# An antibody Fv against a TlpA family protein disulfide reductase

The starting design was an antibody Fv seated across the loops and neighbouring helices of a TlpA family protein disulfide reductase from Cytophagales. All structures and effects described here are predictions from a structural model, plausible but not verified by measurement.

Target sequence: MTEKMKITAVGQLAPEIALPNPSGQIVKLSSLRGKYVLIDFWAKWCGPCRAENPNVVRAYNRFKSKGFEVFGVSLDRNKQEWMQAIQEDGLVWTQVSDLQYFNSQAARDYNIQAIPFSILLDKDGKIIAKNLRGAALERKLEEVLGK

Starting Fv: VH: DVQLQESGPSLVKPSQTLSLTCSVTGDSISRDAWSWIRKFPGNRLEYMGYVDYLGGAEYNPSLKSRISITRDTSKNQYYLDLNSVTTEDTATYYCANWDLDYWGQGTLVTVSA VL: DIVLTQSPATLSVTPGNSVSLSCRASQSVLRFLHWYQQKSHESPRLLIKAASLRASGIPSRFSGSGSGTDFTLSINSVETEDFGMYFCQQGLDEPRTFGGGTKLEIK

Predicted structure:
Amino acid sequence: MTEKMKITAVGQLAPEIALPNPSGQIVKLSSLRGKYVLIDFWAKWCGPCRAENPNVVRAYNRFKSKGFEVFGVSLDRNKQEWMQAIQEDGLVWTQVSDLQYFNSQAARDYNIQAIPFSILLDKDGKIIAKNLRGAALERKLEEVLGK
Amino acid sequence: DVQLQESGPSLVKPSQTLSLTCSVTGDSISRDAWSWIRKFPGNRLEYMGYVDYLGGAEYNPSLKSRISITRDTSKNQYYLDLNSVTTEDTATYYCANWDLDYWGQGTLVTVSA
Amino acid sequence: DIVLTQSPATLSVTPGNSVSLSCRASQSVLRFLHWYQQKSHESPRLLIKAASLRASGIPSRFSGSGSGTDFTLSINSVETEDFGMYFCQQGLDEPRTFGGGTKLEIK
Repeated sequence: MTEKMKITAVGQLAPEIALPNPSGQIVKLSSLRGKYVLIDFWAKWCGPCRAENPNVVRAYNRFKSKGFEVFGVSLDRNKQEWMQAIQEDGLVWTQVSDLQYFNSQAARDYNIQAIPFSILLDKDGKIIAKNLRGAALERKLEEVLGK
Repeated sequence: DVQLQESGPSLVKPSQTLSLTCSVTGDSISRDAWSWIRKFPGNRLEYMGYVDYLGGAEYNPSLKSRISITRDTSKNQYYLDLNSVTTEDTATYYCANWDLDYWGQGTLVTVSA
Repeated sequence: DIVLTQSPATLSVTPGNSVSLSCRASQSVLRFLHWYQQKSHESPRLLIKAASLRASGIPSRFSGSGSGTDFTLSINSVETEDFGMYFCQQGLDEPRTFGGGTKLEIK
């Protein structure tokens, strides 16, 4: 395993993310400690991301009351397109972006080479799973949060 | 503004491959995902599939054994190939972005002997 | 595949009157339901996205409502340029699917 691939290895503490939300306020990933957090790297221009978004919405709606949160990190370059996609896909959770495509600080810190890419964190911010999609996301959430 | 234009033959014989080109201006095709849709006589629309920002493709399962969607980023074009066509493939073919908010004008392709 | 059933198939209306077009999904599509207009010899035009979000440039006489399985497109005070085909489209599940359409025509 290369040094860069170890950054997001299961068991590692996820690197801090501190980026602006659509209102321009800096939001930190660490502000969600105490909950299970899905970090979701996505973008308006990413067809496979957009196709997965409904599954994340379903999981969020089912598990938010059980201590689940989503922390969306967008690799968009255009704020209007980013905000429009949030509204269109119903992504009502925390959303942040520095609008830098793959040059995003978070994408660099997490060594993101392609999206969609997601990381599930436990309550202490440790990585417990990666790239859960479709039914696999809800099954993992059932395992850690109960049905 | 993004513009899409379909091109290709208007008549194709049964058993041949239907091949269409979508030319895109106003944006780089490497920065989005791009779709093909067709409209049959009788106003039935069918989503055929898309090619993503990495050149990977996803297809409607009803077409998966016959369809290929590819792209050429140097020409800013993407393509539809539909193999083994029958008269039931006669339709107006549209290219569009993934969100289906930018559409080409459509091209009628008739499949007949 | 999620089947979208549009009703009525044809709707005749005198300009100035208001109409509602129905789209029913075979299973819940949440809010991932979109409306398109297609006039003769034109490509489809997005009217409403995500059940209720008017697309850019769409007149306020068009509105959408609903969630889950039942959706409505409303046109207040129909104008002569509104006649044509209307399609709903779901974006929840692959493959994305369209309804069979409603033809809006002059009475």

Binder residues carry H: for the heavy chain or L: for the light chain, and target residues have no prefix. Numbering is sequential along each chain, with no antibody scheme applied.

The heavy chain covered the loop around Trp45 and the start of the next helix. H:Tyr53 lay against Trp45, Cys46 and Phe102 and hydrogen-bonded to the Ile115 backbone, while H:Trp98 rested on Gly47, Arg50 and Ala51. H:Asp32 formed a salt bridge with Lys44, and H:Asp99 paired with both Lys44 and Arg50. The light chain covered Pro54 and the helical stretch from Gln87 to Asp89.

## CDR-H1 and the surface around Trp45

Step 1 combined H:Ile29→Val and H:Ala33→Ser in CDR-H1 with L:Asp93→Glu in CDR-L3. Predicted affinity rose sharply, and this variant became the parent, the design on which further replacements were made. H:Ala33 had only grazed Trp45 and Gly47, whereas serine hydrogen-bonded to the Gly47 backbone. Glycine leaves its backbone accessible, which suits a short side chain with a hydroxyl. H:29 had no stable target contact either way, and L:93 lost a marginal one with Arg58. The serine was the likeliest contributor, but it was not tested alone.

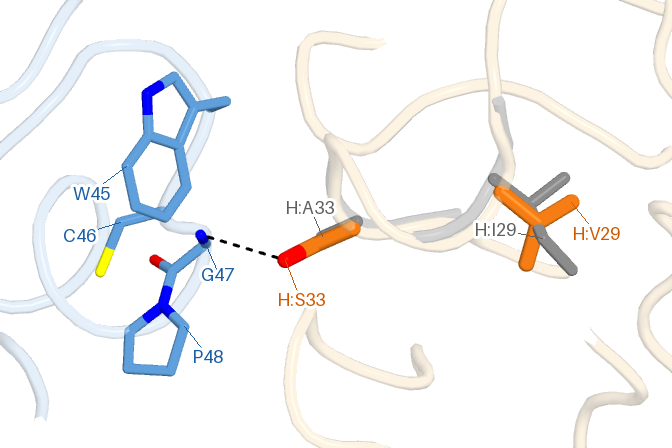
H:Ala33→Ser and H:Ile29→Val with Trp45, Cys46, Gly47 and Pro48, showing old side chains in gray, new ones in orange and target residues in blue. The close-ups each come from a single predicted structure, whose polar contacts are dashed; the text follows the consensus of the predictions, so the two can differ.

Step 2 made H:Asp32→Trp, H:Tyr53→Ser and L:Leu92→Lys. Computed binding went down steeply, so the parent was kept. H:Asp32 had leaned on Trp45 and H:Tyr53 had occupied the patch beside it, but neither new residue held a contact. At L:92, lysine only brushed Pro54 and Arg58, where leucine had sat firmly against the proline. The Fv also shifted, and L:Leu53 came away from Glu88. Removing the tyrosine ring may have cost the pose an anchor.

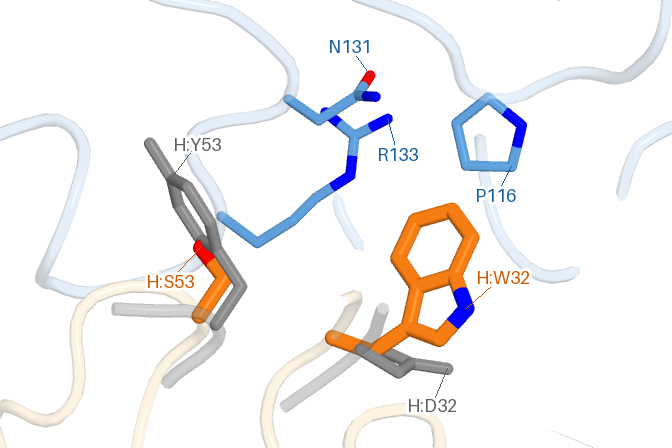
H:Tyr53→Ser and H:Asp32→Trp, with the old binder laid onto the new pose and Pro116, Asn131 and Arg133 drawn.

In step 3 the replacements were H:Ser33→Ile, H:Leu54→Tyr and H:Asp99→Tyr, one in each heavy-chain CDR. The variant badly underperformed the parent in silico and was dropped. It could not be placed reliably on the target, so any explanation rests on the parent's contacts. Isoleucine lacked the hydroxyl for Gly47, and tyrosine at H:99 lacked the charge for Lys44 and Arg50. H:Leu54 had less to lose, having only skimmed Ala114.

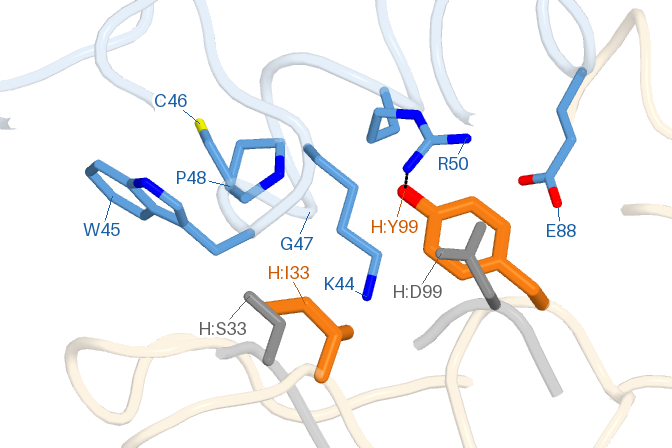
H:Asp99→Tyr and H:Ser33→Ile with Lys44, Trp45, Gly47, Arg50 and Glu88.

## The aromatic patch and the charged residues beside it

Step 4 joined H:Tyr50→Ser and H:Tyr53→Trp in CDR-H2 with L:Phe32→Arg in CDR-L1. The predicted effect was strongly negative, and the parent stayed. No trustworthy pose emerged, but three aromatic contacts had been altered at once: H:Tyr50 on Pro48, H:Tyr53 beside Trp45, and L:Phe32 on Pro54 and Asp89. Aromatic rings sit well against prolines, so losing two such pairings plausibly outweighed any attraction between arginine and Asp89.

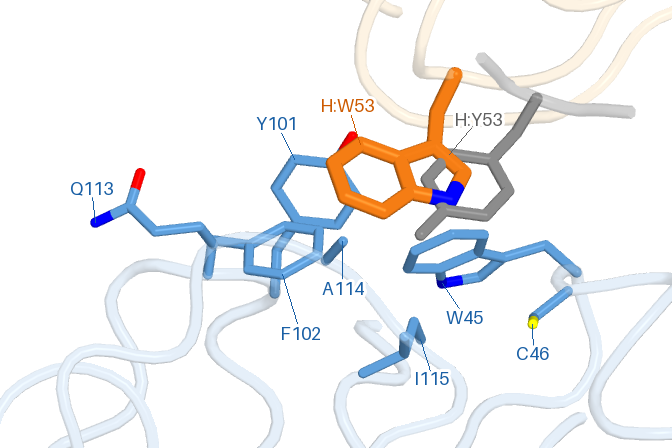
H:Tyr53→Trp with Trp45, Cys46, Phe102 and Ile115.

Step 5 brought in H:Asp32→Trp, H:Asp99→Tyr and the framework replacement L:Lys49→Ala. Predicted binding was greatly reduced, and none was kept. The variant's placement was uncertain. In the parent, H:Asp99 had paired with Lys44 and Arg50, and L:Lys49 with Glu88. Each also sat near a like charge, Glu88 and Arg50 respectively, but relieving that repulsion apparently did not pay for losing the salt bridges and adding bulk beside Trp45.

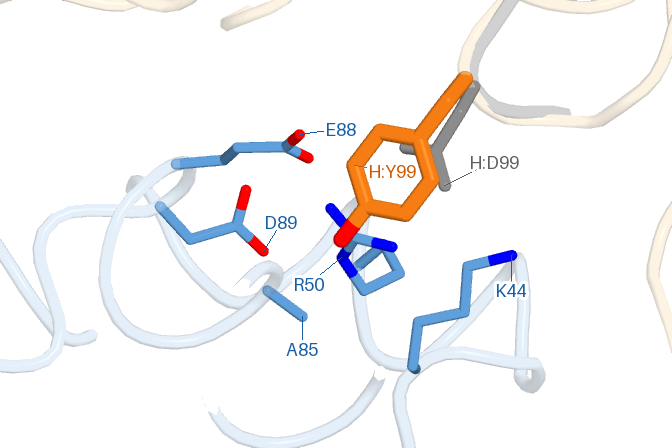
H:Asp99→Tyr, with the variant laid onto the parent's pose near Lys44, Arg50, Glu88 and Asp89.

Step 6 tested H:Tyr53→Phe alone. Predicted affinity fell a long way, and tyrosine was retained. Phenylalanine kept the ring that had met Trp45, Cys46 and Phe102, yet the model no longer settled on a binding mode. Since only the hydroxyl had been removed, its hydrogen bond to the Ile115 backbone was probably central to holding the Fv in place.

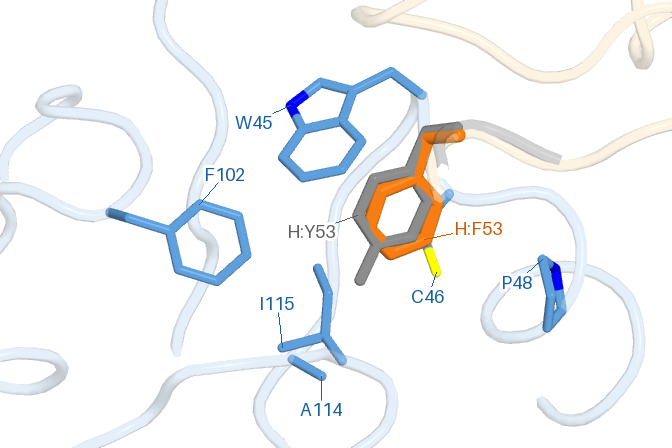
H:Tyr53→Phe with Trp45, Cys46, Phe102, Ala114 and Ile115.

## Along the helix from Gly47 to Arg58

Step 7 combined H:Ser33→Val, H:Asp99→Ser and L:Leu92→Phe. Computed binding went far down, and the set was discarded. There was no dependable structure to inspect. Valine could not reproduce the hydroxyl bond to Gly47, serine could not form the H:99 salt bridges, and phenylalanine changed the residue facing Pro54. This step could not apportion the loss among them.

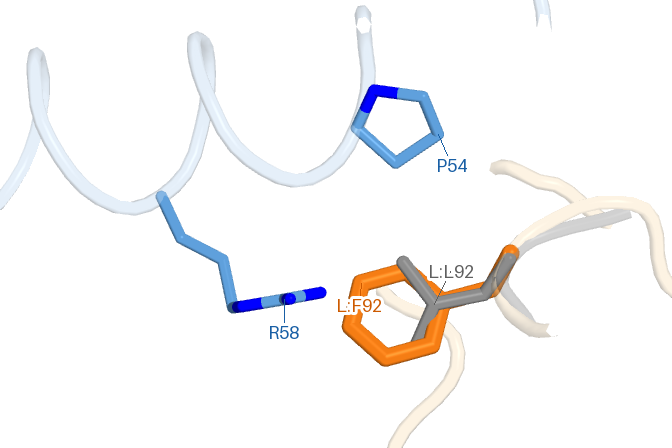
L:Leu92→Phe, with the variant laid onto the parent's pose beside Pro54 and Arg58.

For step 8, the replacements were H:Tyr50→Leu, H:Tyr53→Trp and L:Leu92→Ile. This variant underperformed in silico by a wide margin, leaving the parent in place. Its orientation on the target was unresolved. All three new residues were hydrophobic, but they offered different shapes to Pro48, the Trp45 patch and Pro54. Tryptophan's ring NH sits differently from a tyrosine hydroxyl and probably could not serve Ile115 in the same way.

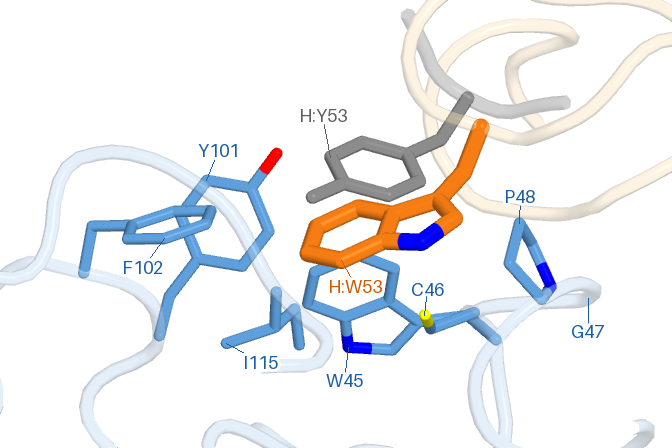
H:Tyr53→Trp, with the variant laid onto the parent's pose near Trp45, Cys46, Phe102 and Ile115.

Step 9 made H:Ser33→Phe, L:Leu30→Thr and L:Gly91→Ala. Predicted binding was severely reduced, and the parent was again kept. The model gave no convincing complex. The two light-chain residues had made only glancing contacts, with Arg58 and Pro54 respectively. H:Ser33 sat close against the Gly47 backbone, where a phenyl ring would likely be crowded. That reading also fitted the isoleucine and valine variants, although each had included other replacements.

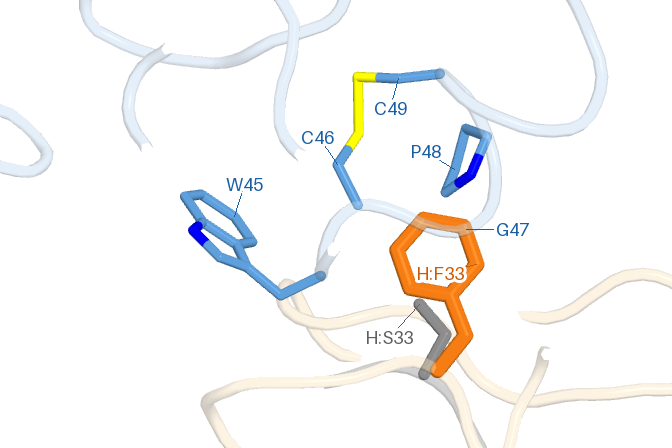
H:Ser33→Phe, with the variant laid onto the parent's pose beside Trp45 through Cys49.

## The rim of the interface

Step 10 was a single replacement in CDR-H2, H:Glu58→Tyr. Predicted binding improved, and the variant became the parent. Neither residue made a persistent contact with the target, so direct contacts did not explain the gain. Elsewhere, L:Lys49 no longer lay close to the like-charged Arg50, which may have reflected a small, favorable adjustment.

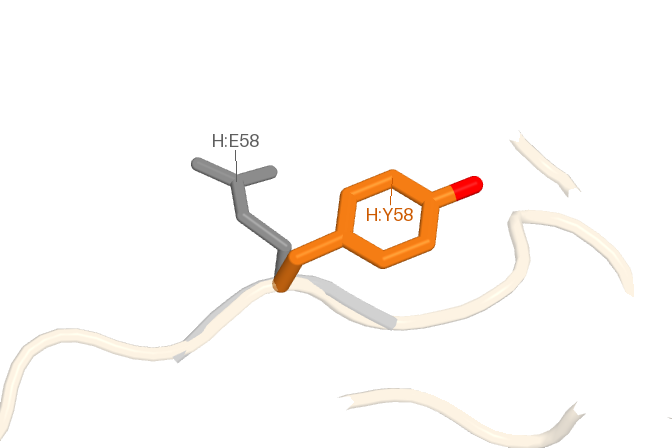
H:Glu58→Tyr, with no target residue near enough to be drawn.

Step 11 tried L:Leu53→Gln in CDR-L2. Predicted affinity fell heavily, so leucine stayed. It had rested against Gln87 and Glu88, whereas the glutamine variant could not be positioned with any certainty. Polar side chains still have nonpolar stems, and leucine probably covered these better than a flexible amide could.

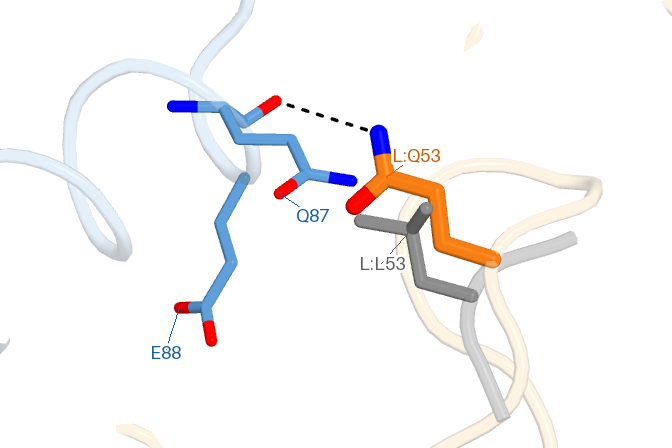
L:Leu53→Gln with Gln87 and Glu88.

Step 12 made L:Leu92→Phe in CDR-L3 on its own. The variant outperformed the parent in silico and took its place. Both residues lay against Pro54, so the gain plausibly came from a flat aromatic face fitting the proline ring better. This also suggested that the loss in step 7 had come from the heavy-chain replacements, although that step used an earlier parent.

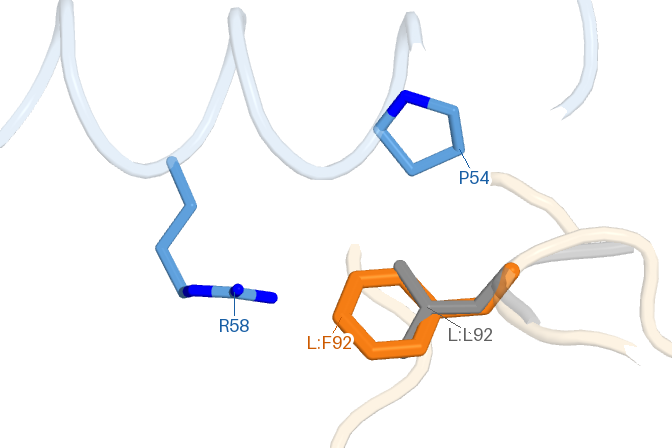
L:Leu92→Phe with Pro54 and Arg58.

## Facing Lys44 and Trp45

Step 13 introduced H:Asp32→Tyr in CDR-H1. Predicted binding was essentially unchanged, and the replacement was not carried forward. In this parent, H:Asp32 both paired with Lys44 and leaned on Trp45. Tyrosine kept only the Trp45 contact, and H:Asp99 lost its bridge to Lys44 as well. Either those bridges contributed little, or the new ring beside Trp45 made up for them.

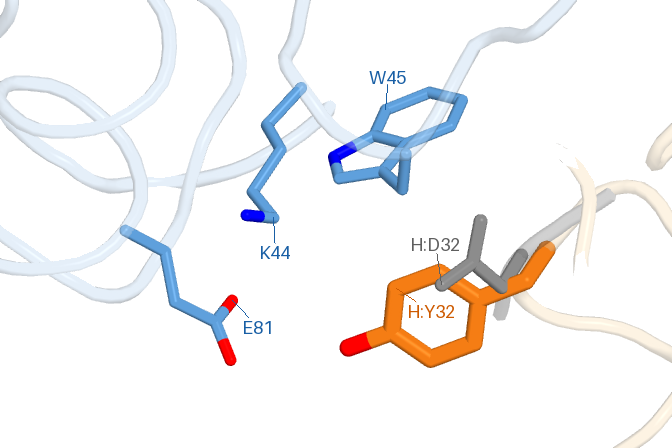
H:Asp32→Tyr with Lys44, Trp45 and Glu81.

Step 14 combined H:Asp32→Asn, H:Tyr53→Trp and L:Phe92→Leu. The predicted effect was large and negative, and the parent stood. No reliable pose was obtained. Step 13 had shown that H:32 could lose its charge without much predicted cost, at least with tyrosine there. Suspicion therefore fell mainly on losing H:Tyr53, compounded by reversing step 12.

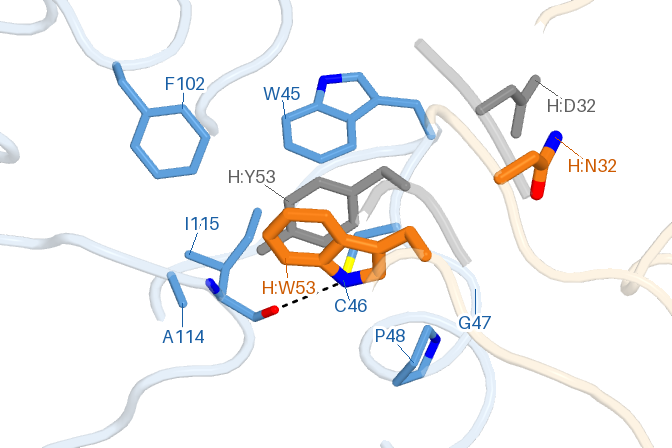
H:Tyr53→Trp and H:Asp32→Asn with Trp45, Cys46, Phe102 and Ile115.

## The interface as a whole

The best design came from step 12 and far outperformed the starting Fv in silico. It carried H:Ile29→Val, H:Ala33→Ser, H:Glu58→Tyr, L:Leu92→Phe and L:Asp93→Glu. Its interface was modelled with confidence, with H:Ser33 hydrogen-bonded to the backbones of both Trp45 and Gly47.

Final Fv: VH: DVQLQESGPSLVKPSQTLSLTCSVTGDSVSRDSWSWIRKFPGNRLEYMGYVDYLGGAYYNPSLKSRISITRDTSKNQYYLDLNSVTTEDTATYYCANWDLDYWGQGTLVTVSA VL: DIVLTQSPATLSVTPGNSVSLSCRASQSVLRFLHWYQQKSHESPRLLIKAASLRASGIPSRFSGSGSGTDFTLSINSVETEDFGMYFCQQGFEEPRTFGGGTKLEIK

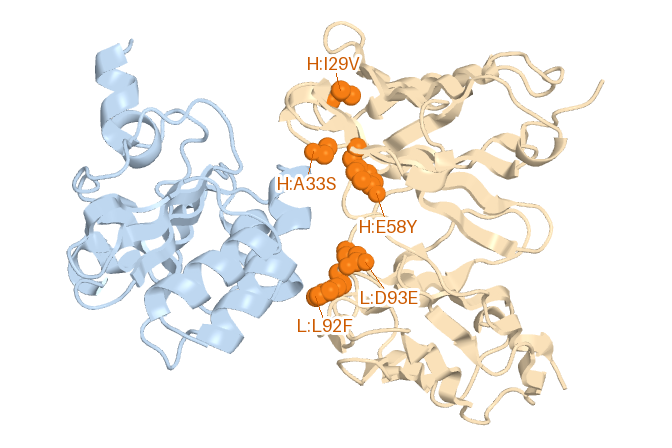
The whole final complex, with the target in pale blue, the binder in pale orange and side chains that differ from the start as orange spheres.

The predictions favored hydroxyls that reached the target's backbone: tyrosine at H:53 for Ile115 and, less directly tested, a small serine at H:33 for Trp45 and Gly47. They also favored aromatic rings along the proline-bearing helix, with phenylalanine at L:92 joining the retained H:Tyr50, H:Trp98 and L:Phe32. Leucine was preferred at L:53 over Gln87 and Glu88, and tyrosine at H:58 helped without a steady contact. The best design kept an acid at H:99 for Arg50 and Lys44 and a lysine at L:49 for Glu88, though neither was changed alone, while H:32 accepted aspartate or tyrosine.

The clearest things to avoid, by these predictions, were removing the H:Tyr53 hydroxyl and putting a polar glutamine at L:53. Combinations that put serine or tryptophan at H:53, a larger hydrophobic residue at H:33 or a neutral one at H:99 were consistently disfavored too.